Editing a minibinder against RNA polymerase subunit sigma-24

The target was RNA polymerase subunit sigma-24 from Nocardioidaceae, possibly a single domain of it.

Target sequence: MHSVREQRLADLYDLWAAKVHAYALRHCGVEGAEDVVSETFIVAWRRIDVVPEDALPWLLVVARNTIAHRRRSAGRRARLDDALATRPHDQERTTEEIATSRLETLEALRHLSAKEREAVLLIAWDGLTITAAADVAGCRDRAFRARLTRARAHLQAALDPPVPPLPFVEPAQEPTS

Starting binder sequence: RRRRRRRRLWRIAEEILEEQEEILEERIEKIEEEGKESGESRRRVRRKIEQQEKYYKEFKKGLYNFIQFLTNIP

Predicted complex (target, then binder):
Amino acid sequence: MHSVREQRLADLYDLWAAKVHAYALRHCGVEGAEDVVSETFIVAWRRIDVVPEDALPWLLVVARNTIAHRRRSAGRRARLDDALATRPHDQERTTEEIATSRLETLEALRHLSAKEREAVLLIAWDGLTITAAADVAGCRDRAFRARLTRARAHLQAALDPPVPPLPFVEPAQEPTS
Amino acid sequence: RRRRRRRRLWRIAEEILEEQEEILEERIEKIEEEGKESGESRRRVRRKIEQQEKYYKEFKKGLYNFIQFLTNIP
């Protein structure tokens, strides 16, 4: 049995599930990302009649809300675990957490606020327009542009920091053979 | 210098992708094992693997675009 609504959902999934997954992966790791994709498309099915033609930003807003909900639940668990001393903070991370940590290890990203970092990633990683990215970030276009401008300035400074010149030691004299 | 920074950024990207490839391989093995244990058809197992590969491809594309963006900061 075929229905227009079921086909619309299948088409949305084929077009966008991988992009929703990539967005979710950089927020909550491999296993969490698949859960976020599933929950996002459950919401899309329930609300299929109001999903806009330009569906990706709408889907990412749903994913963002799902991730926020999961973080609140995880945050409560983590605080309980800390109080019970059941999960040391220094435990070895999973491989996907290591990949996320390496991305954060980029010196440039360390100088950004969480909101500035997300603004850059929505544009540069997710490939969204300013309007779409502002919707996902939950702010107006003008506010998003200002955030992106500040983020770019911070990135420029971080990539070319005003630290003392590297101690460039002139090459040692080559020994004559 | 700027060339040294560019090389570092792309080296970090390569390391991230190597780690993601290891994760992908582990997930493919898990999908194959679970399919064998549950009696899942070979076609369904293949489709699950193809979806994981599609996820990896999209992550890689986004990462490359992001690293290129960083290298183009003036």

All structures and effects described here were computed predictions, not measurements.

The first design carried R27K in binder helix 1, where arginine had packed on target V30 and formed a salt bridge with target E34. Predicted binding was improved, and this became the current lead. Lysine kept the salt bridge but lost the V30 contact, so the contacts did not explain the gain.

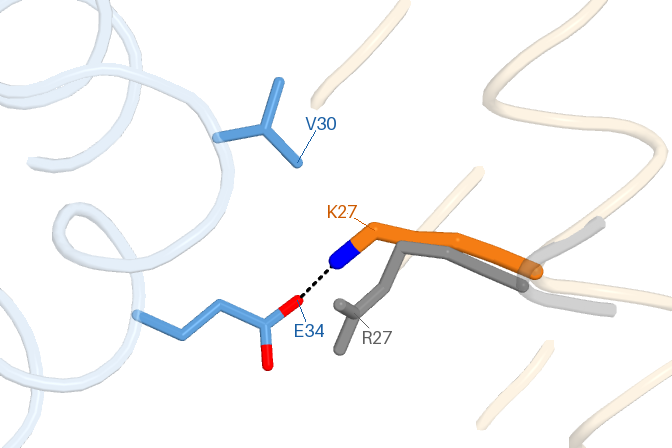
R27K beside target V30 and E34, with the old side chain gray, the new one orange and target residues blue. In every panel, a dashed line is a polar contact in that particular model; a bond that most other predictions lack is treated as absent in the text.

The next design combined R1N, Q20P, L63F and F66E. R1 had paired with target D160, and Q20 had grazed target L25. In helix 2, L63 had rested on target W125, and F66 on target L109, V120, L121, A124 and W125. Predicted binding was far weaker, with no reliable placement of the binder. A charge in that hydrophobic patch and a proline within helix 1 were both plausible causes.

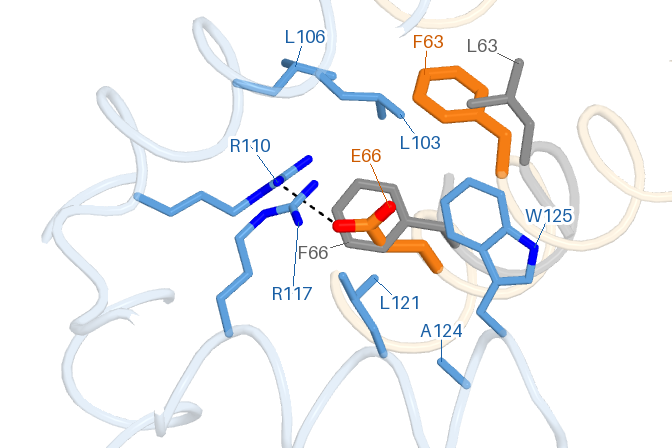
F66E and L63F near target L106, L121, A124 and W125.

E15V, L63F, F66N and I73Q were tried together. E15 had no steady partner, L63 and F66 shared target W125, and I73, in the terminal loop, lay against target L155, Q156 and L159. The calculation strongly disfavored this design and found no dependable complex. Polar amides probably suited the nonpolar surfaces poorly, though no edit was isolated.

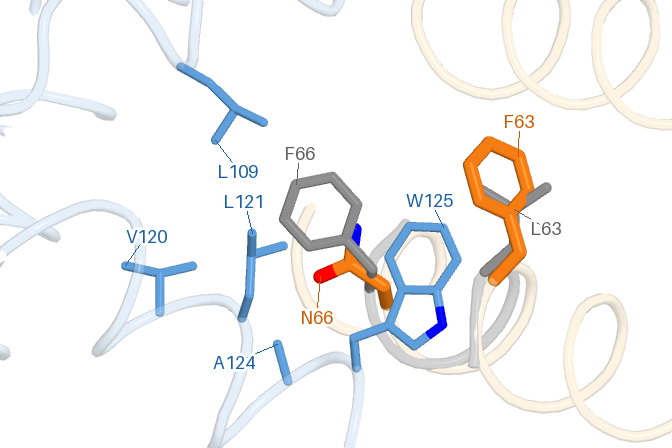
F66N and L63F on the lead's pose, near target L109, V120, L121 and W125.

F69Y added a hydroxyl to a helix 2 ring that had packed on target V120, A124 and R152. Predicted binding was essentially unchanged, and the current lead stayed. Tyrosine kept V120 and A124 and hydrogen-bonded to R152, while binder F66 gained target L106. The new bond may only have repaid the cost of taking the hydroxyl out of water.

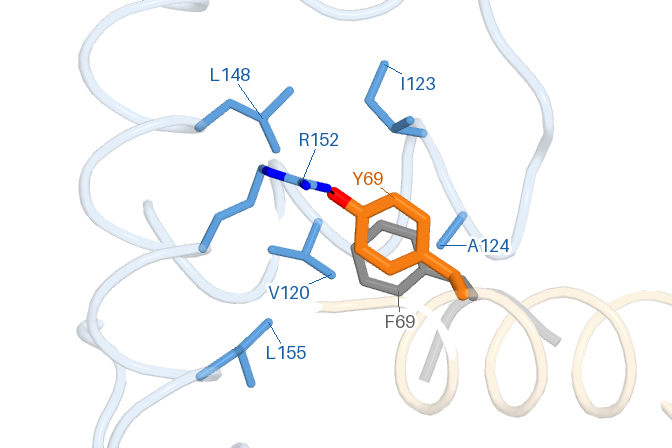
F69Y among target V120, A124 and R152.

L63Q replaced the helix 2 leucine that lay on target W125. The predicted effect was strongly negative, and the binder had no convincing pose. This single edit suggested that covering the tryptophan with a nonpolar side chain was central to the interface.

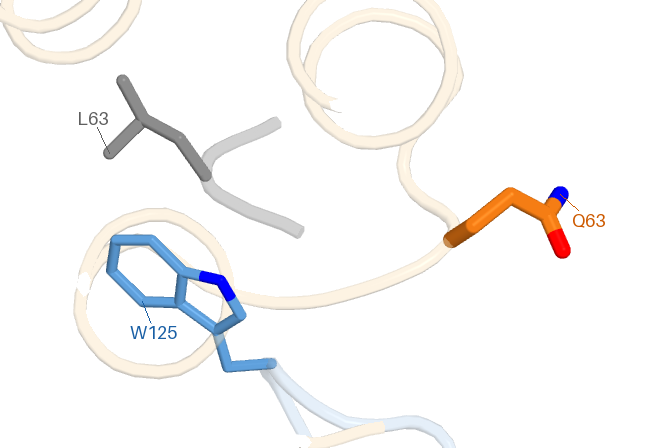
L63Q on the lead's pose, beside target W125.

Another design joined R1Q, R5H, I23L and F69Q. R1 had bridged to target D160, R5 had touched target L159, I23 target V30, and F69 target V120, A124 and R152. It scored far below the current lead. H5 and L23 kept their partners, and binder R2 took over D160 from position 1, but Q69 retained only A124. Losing the ring was the likeliest cause, although the other edits could have contributed.

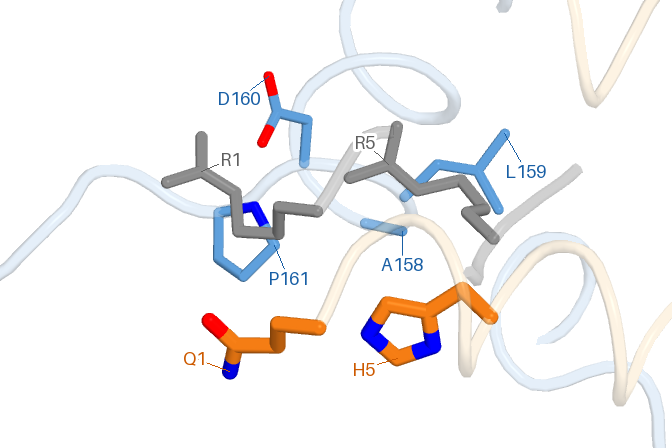
R5H and R1Q near target L159 and D160.

F59Y altered a helix 2 ring that sat against target L25 and W125. Predicted binding held level, so the edit was not kept. Tyrosine made the same contacts, and binder K61 no longer lay near the like-charged target K19. The site apparently tolerated a hydroxyl without rewarding it.

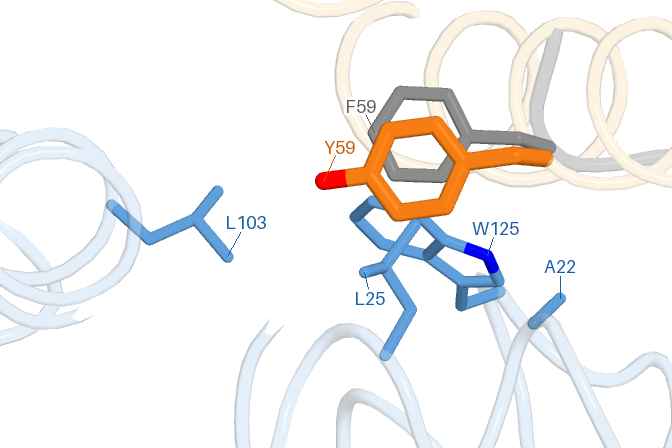
F59Y beside target A22, L25 and W125.

Q20F, Q52E, K54I and E58R came next. Q20 had brushed target L25. In helix 2, Q52 had hydrogen-bonded to target E34 and K54 to the backbone of target D14, while E58 had packed on target A18 and paired with target K19. Predicted binding was greatly reduced, and no trustworthy pose emerged. Repulsion was a likely factor, since E52 would face E34 and R58 would face K19, and isoleucine could not supply the bond to D14.

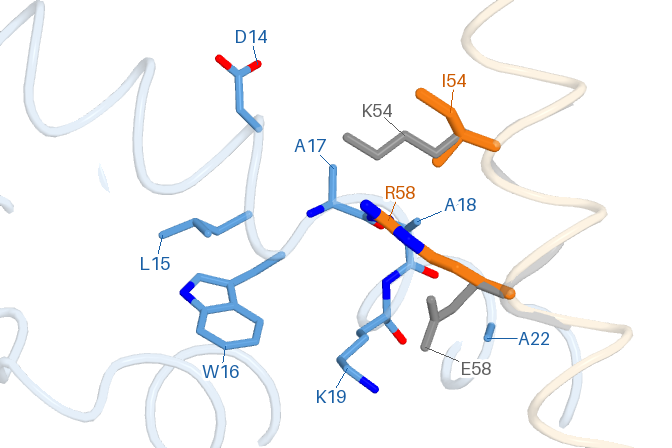
E58R and K54I on the lead's pose, near target D14, A18 and K19.

The following design held E15Y, Y55L, L70V and P74D. E15 had made no lasting contact. Y55 had packed on target A18, H21 and E34, L70 on target L155 and L159, and P74 had just reached target Q156. This set scored far below the current lead, with the binding mode left uncertain. Smaller side chains at 55 and 70 may have loosened both ends of helix 2.

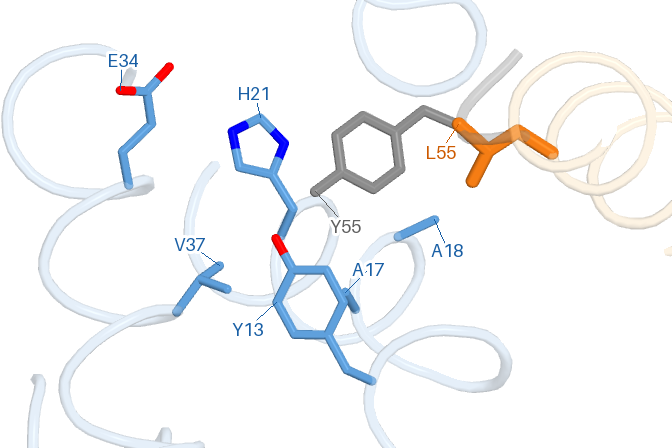
Y55L near target A18, H21 and E34.

I12E changed a helix 1 residue with no steady target contact in the current lead. The predicted effect was neutral, and the lead stayed. E12 packed on target L106, as binder I16 and F66 now did, while F69 lost target R152. These shifts may have offset one another.

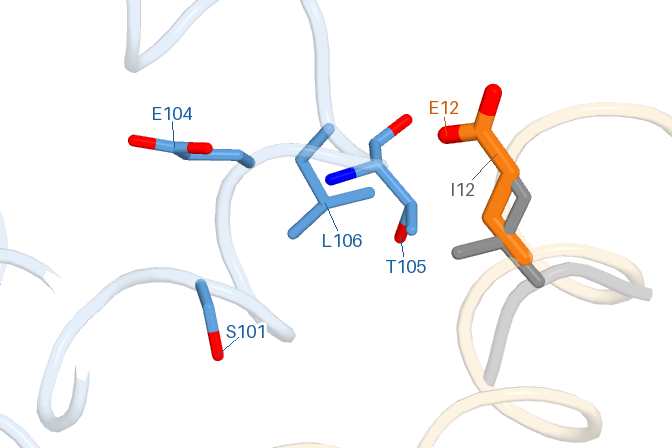
I12E near target T105 and L106.

I12E and F69Y were then combined with I23V and Y55F. I12 had lacked a steady partner, I23 had touched target V30, Y55 target A18, H21 and E34, and F69 target V120, A124 and R152. Predicted binding was stronger, and this design became the current lead, carrying all these edits forward with K27. E12 reached target L106, V23 kept V30, F55 exchanged E34 for target A17, and Y69 hydrogen-bonded to R152. Binder K61 also no longer sat close to target K19. Because I12E and F69Y had each been neutral alone, the gain probably came from I23V, Y55F or the combination.

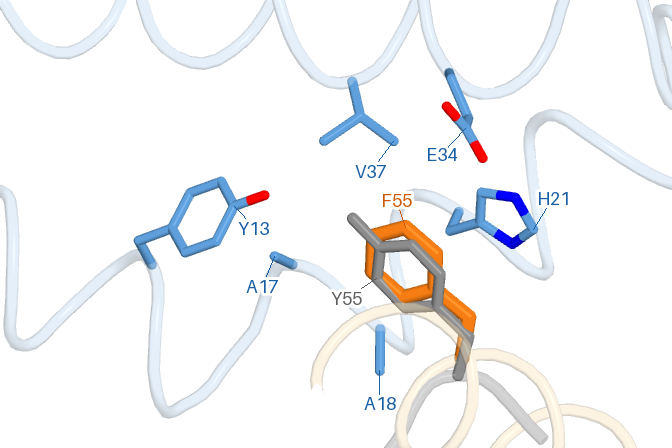
Y55F near target A17, A18, H21 and E34.

Q20S, V23W, K54W and G62F formed the next design. Q20 had skimmed target L25, V30 and S101, V23 had rested on V30, K54 had bonded to the target D14 backbone, and G62 had grazed target W125. The calculation strongly disfavored it and could not place the binder reliably. The large rings may have crowded the interface, particularly where glycine had left room beside W125.

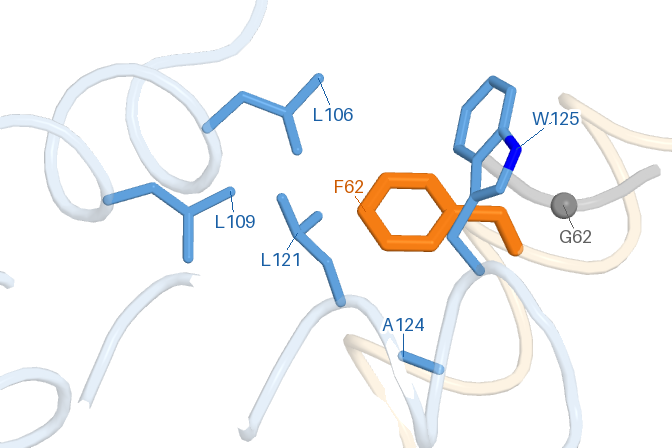
G62F near target L106, L121 and W125.

E18A shortened a helix 1 residue that had no regular contact with the target. Predicted binding was about the same, and the edit was dropped. Alanine found no partner either, consistent with a position outside the interface.

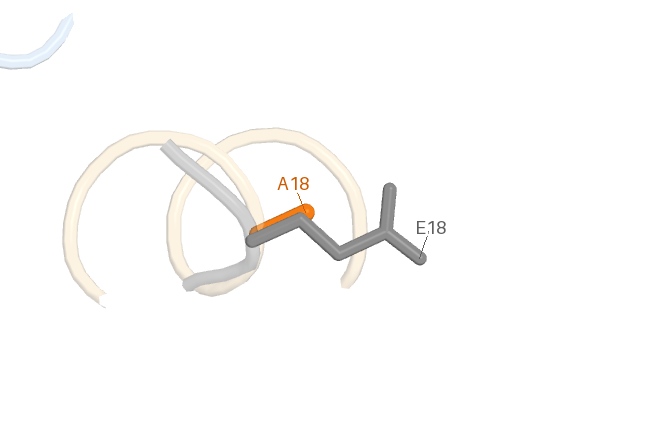
E18A, with no target residue close enough to draw.

I73L changed the branching of the loop residue lying on target L155, Q156 and L159. The design scored level with the current lead and was set aside. Leucine kept only L155, suggesting that the other contacts were individually dispensable.

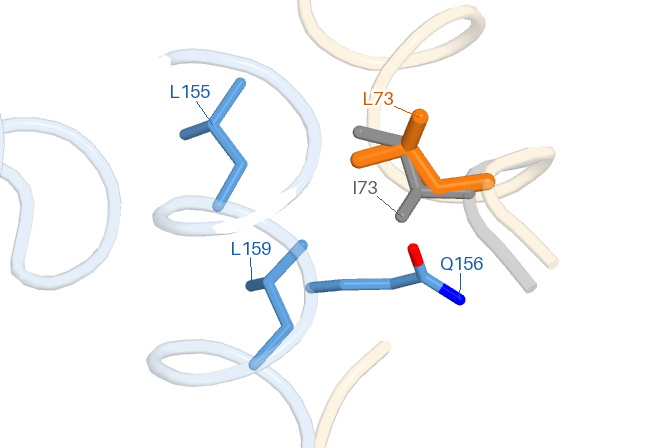
I73L beside target L155, Q156 and L159.

R5A, E12K, F55V and E58S were made together. R5 had packed on target L159, E12 on target L106, F55 on target A17, A18 and H21, and E58 on A18 and target K19, with a salt bridge to the latter. Predicted binding was much weaker. K12 kept L106, but A5 scarcely reached L159, V55 lost A17, and S58 lost K19. Binder I73 also let go of L159. The combined loss of packing and charge pairing probably explained the drop.

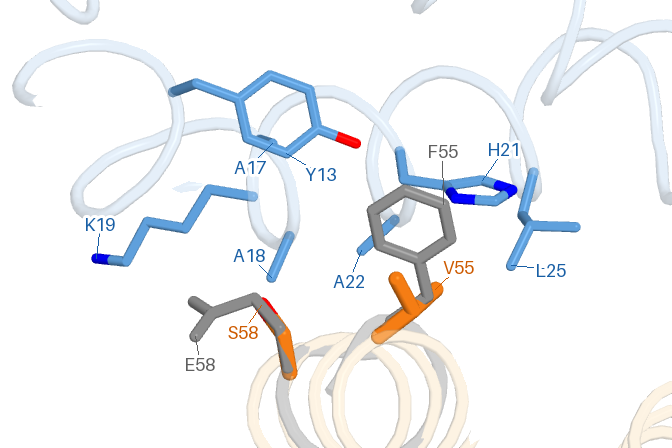
F55V and E58S near target A17, A18, K19 and H21.

E32R reversed a helix 1 charge that had no steady target partner. The predicted effect was negligible, and the current lead stayed. Arginine made no lasting contact either, so charge there seemed unimportant.

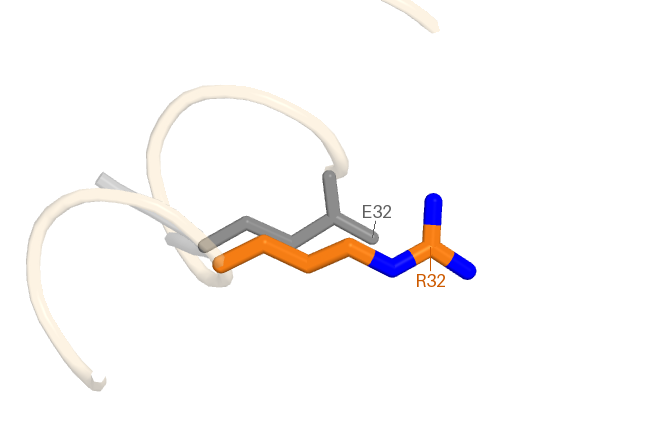
E32R, with no target residue within drawing range.

R8N replaced a helix 1 arginine that had formed a salt bridge with target E107. Predicted binding was effectively unchanged, and the edit was not retained. Asparagine had no steady partner, and binder I73 lost target L159. The bridge was probably exposed to water and worth little.

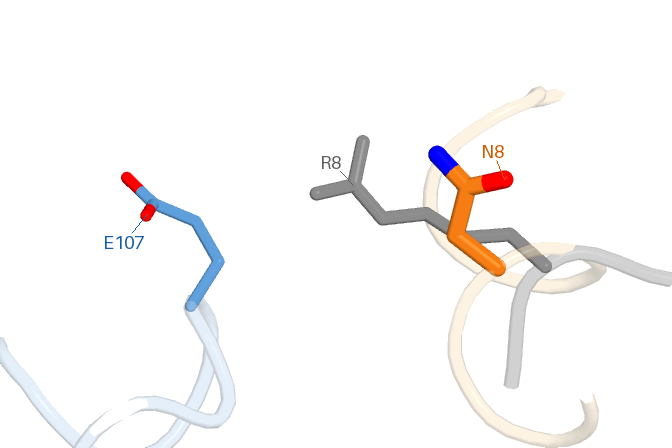
R8N near target E107.

Q20E put a charge on a helix 1 residue that had lightly touched target L25, V30 and S101. The calculation rated it about equal to the current lead, which stayed. E20 packed against target R102 and formed a salt bridge with it, while binder E12, E15 and I16 gained target T105. Binder E19 had already paired with R102 in the lead, which may have made another acid redundant.

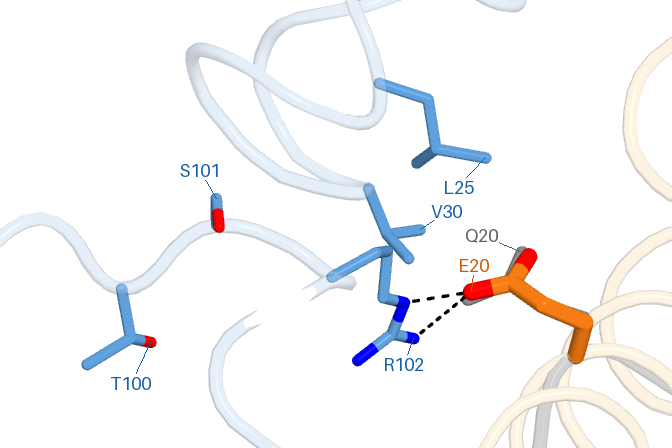
Q20E near target L25, V30, S101 and R102.

The best design overall carried I12E, I23V, R27K, Y55F and F69Y. It scored above the starting binder and had a confidently predicted interface.

Final binder sequence: RRRRRRRRLWREAEEILEEQEEVLEEKIEKIEEEGKESGESRRRVRRKIEQQEKFYKEFKKGLYNFIQYLTNIP

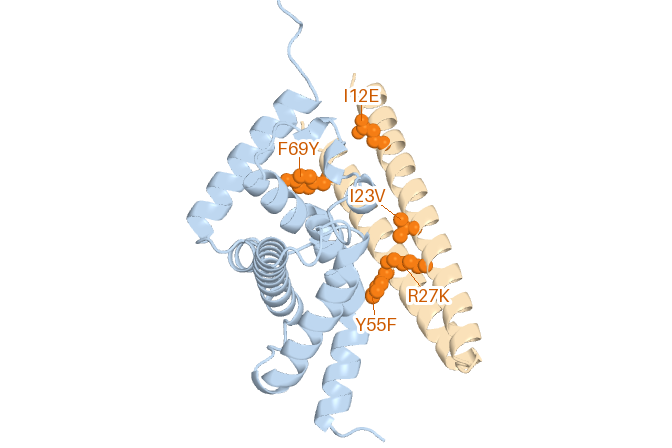
The final complex, with the target pale blue, the binder pale orange and side chains that differ from the start as orange spheres.

Overall, the predictions favored a hydrophobic face on binder helix 2. The clearest evidence was for leucine at 63, on target W125. Around it, the best design kept F66 against target L106, L109, V120, L121 and W125, F55 on target A17, A18 and H21, and L70 and I73 on target L155 and L159, although losses at these positions came only from combined edits. Phenylalanine or tyrosine served at 59, against target L25 and W125, and at 69, against target V120 and A124.

Around that core, the predictions favored lysine over arginine at binder position 27, opposite target E34. The best design also retained Q52 for E34, K54 for the target D14 backbone, E58 for target K19 and E19 for target R102, with nonpolar I16 and V23 on target L103 and V30. Binder positions 8, 12, 18 and 32 tolerated the substitutions tried singly, and an extra hydrogen bond or salt bridge alone brought no predicted gain. The calculation disfavored glutamine at 63, along with combinations that put polar groups at 66 or 69, shrank 55, set like charges opposite 52 and 58, or added bulky rings at 23, 54 and 62.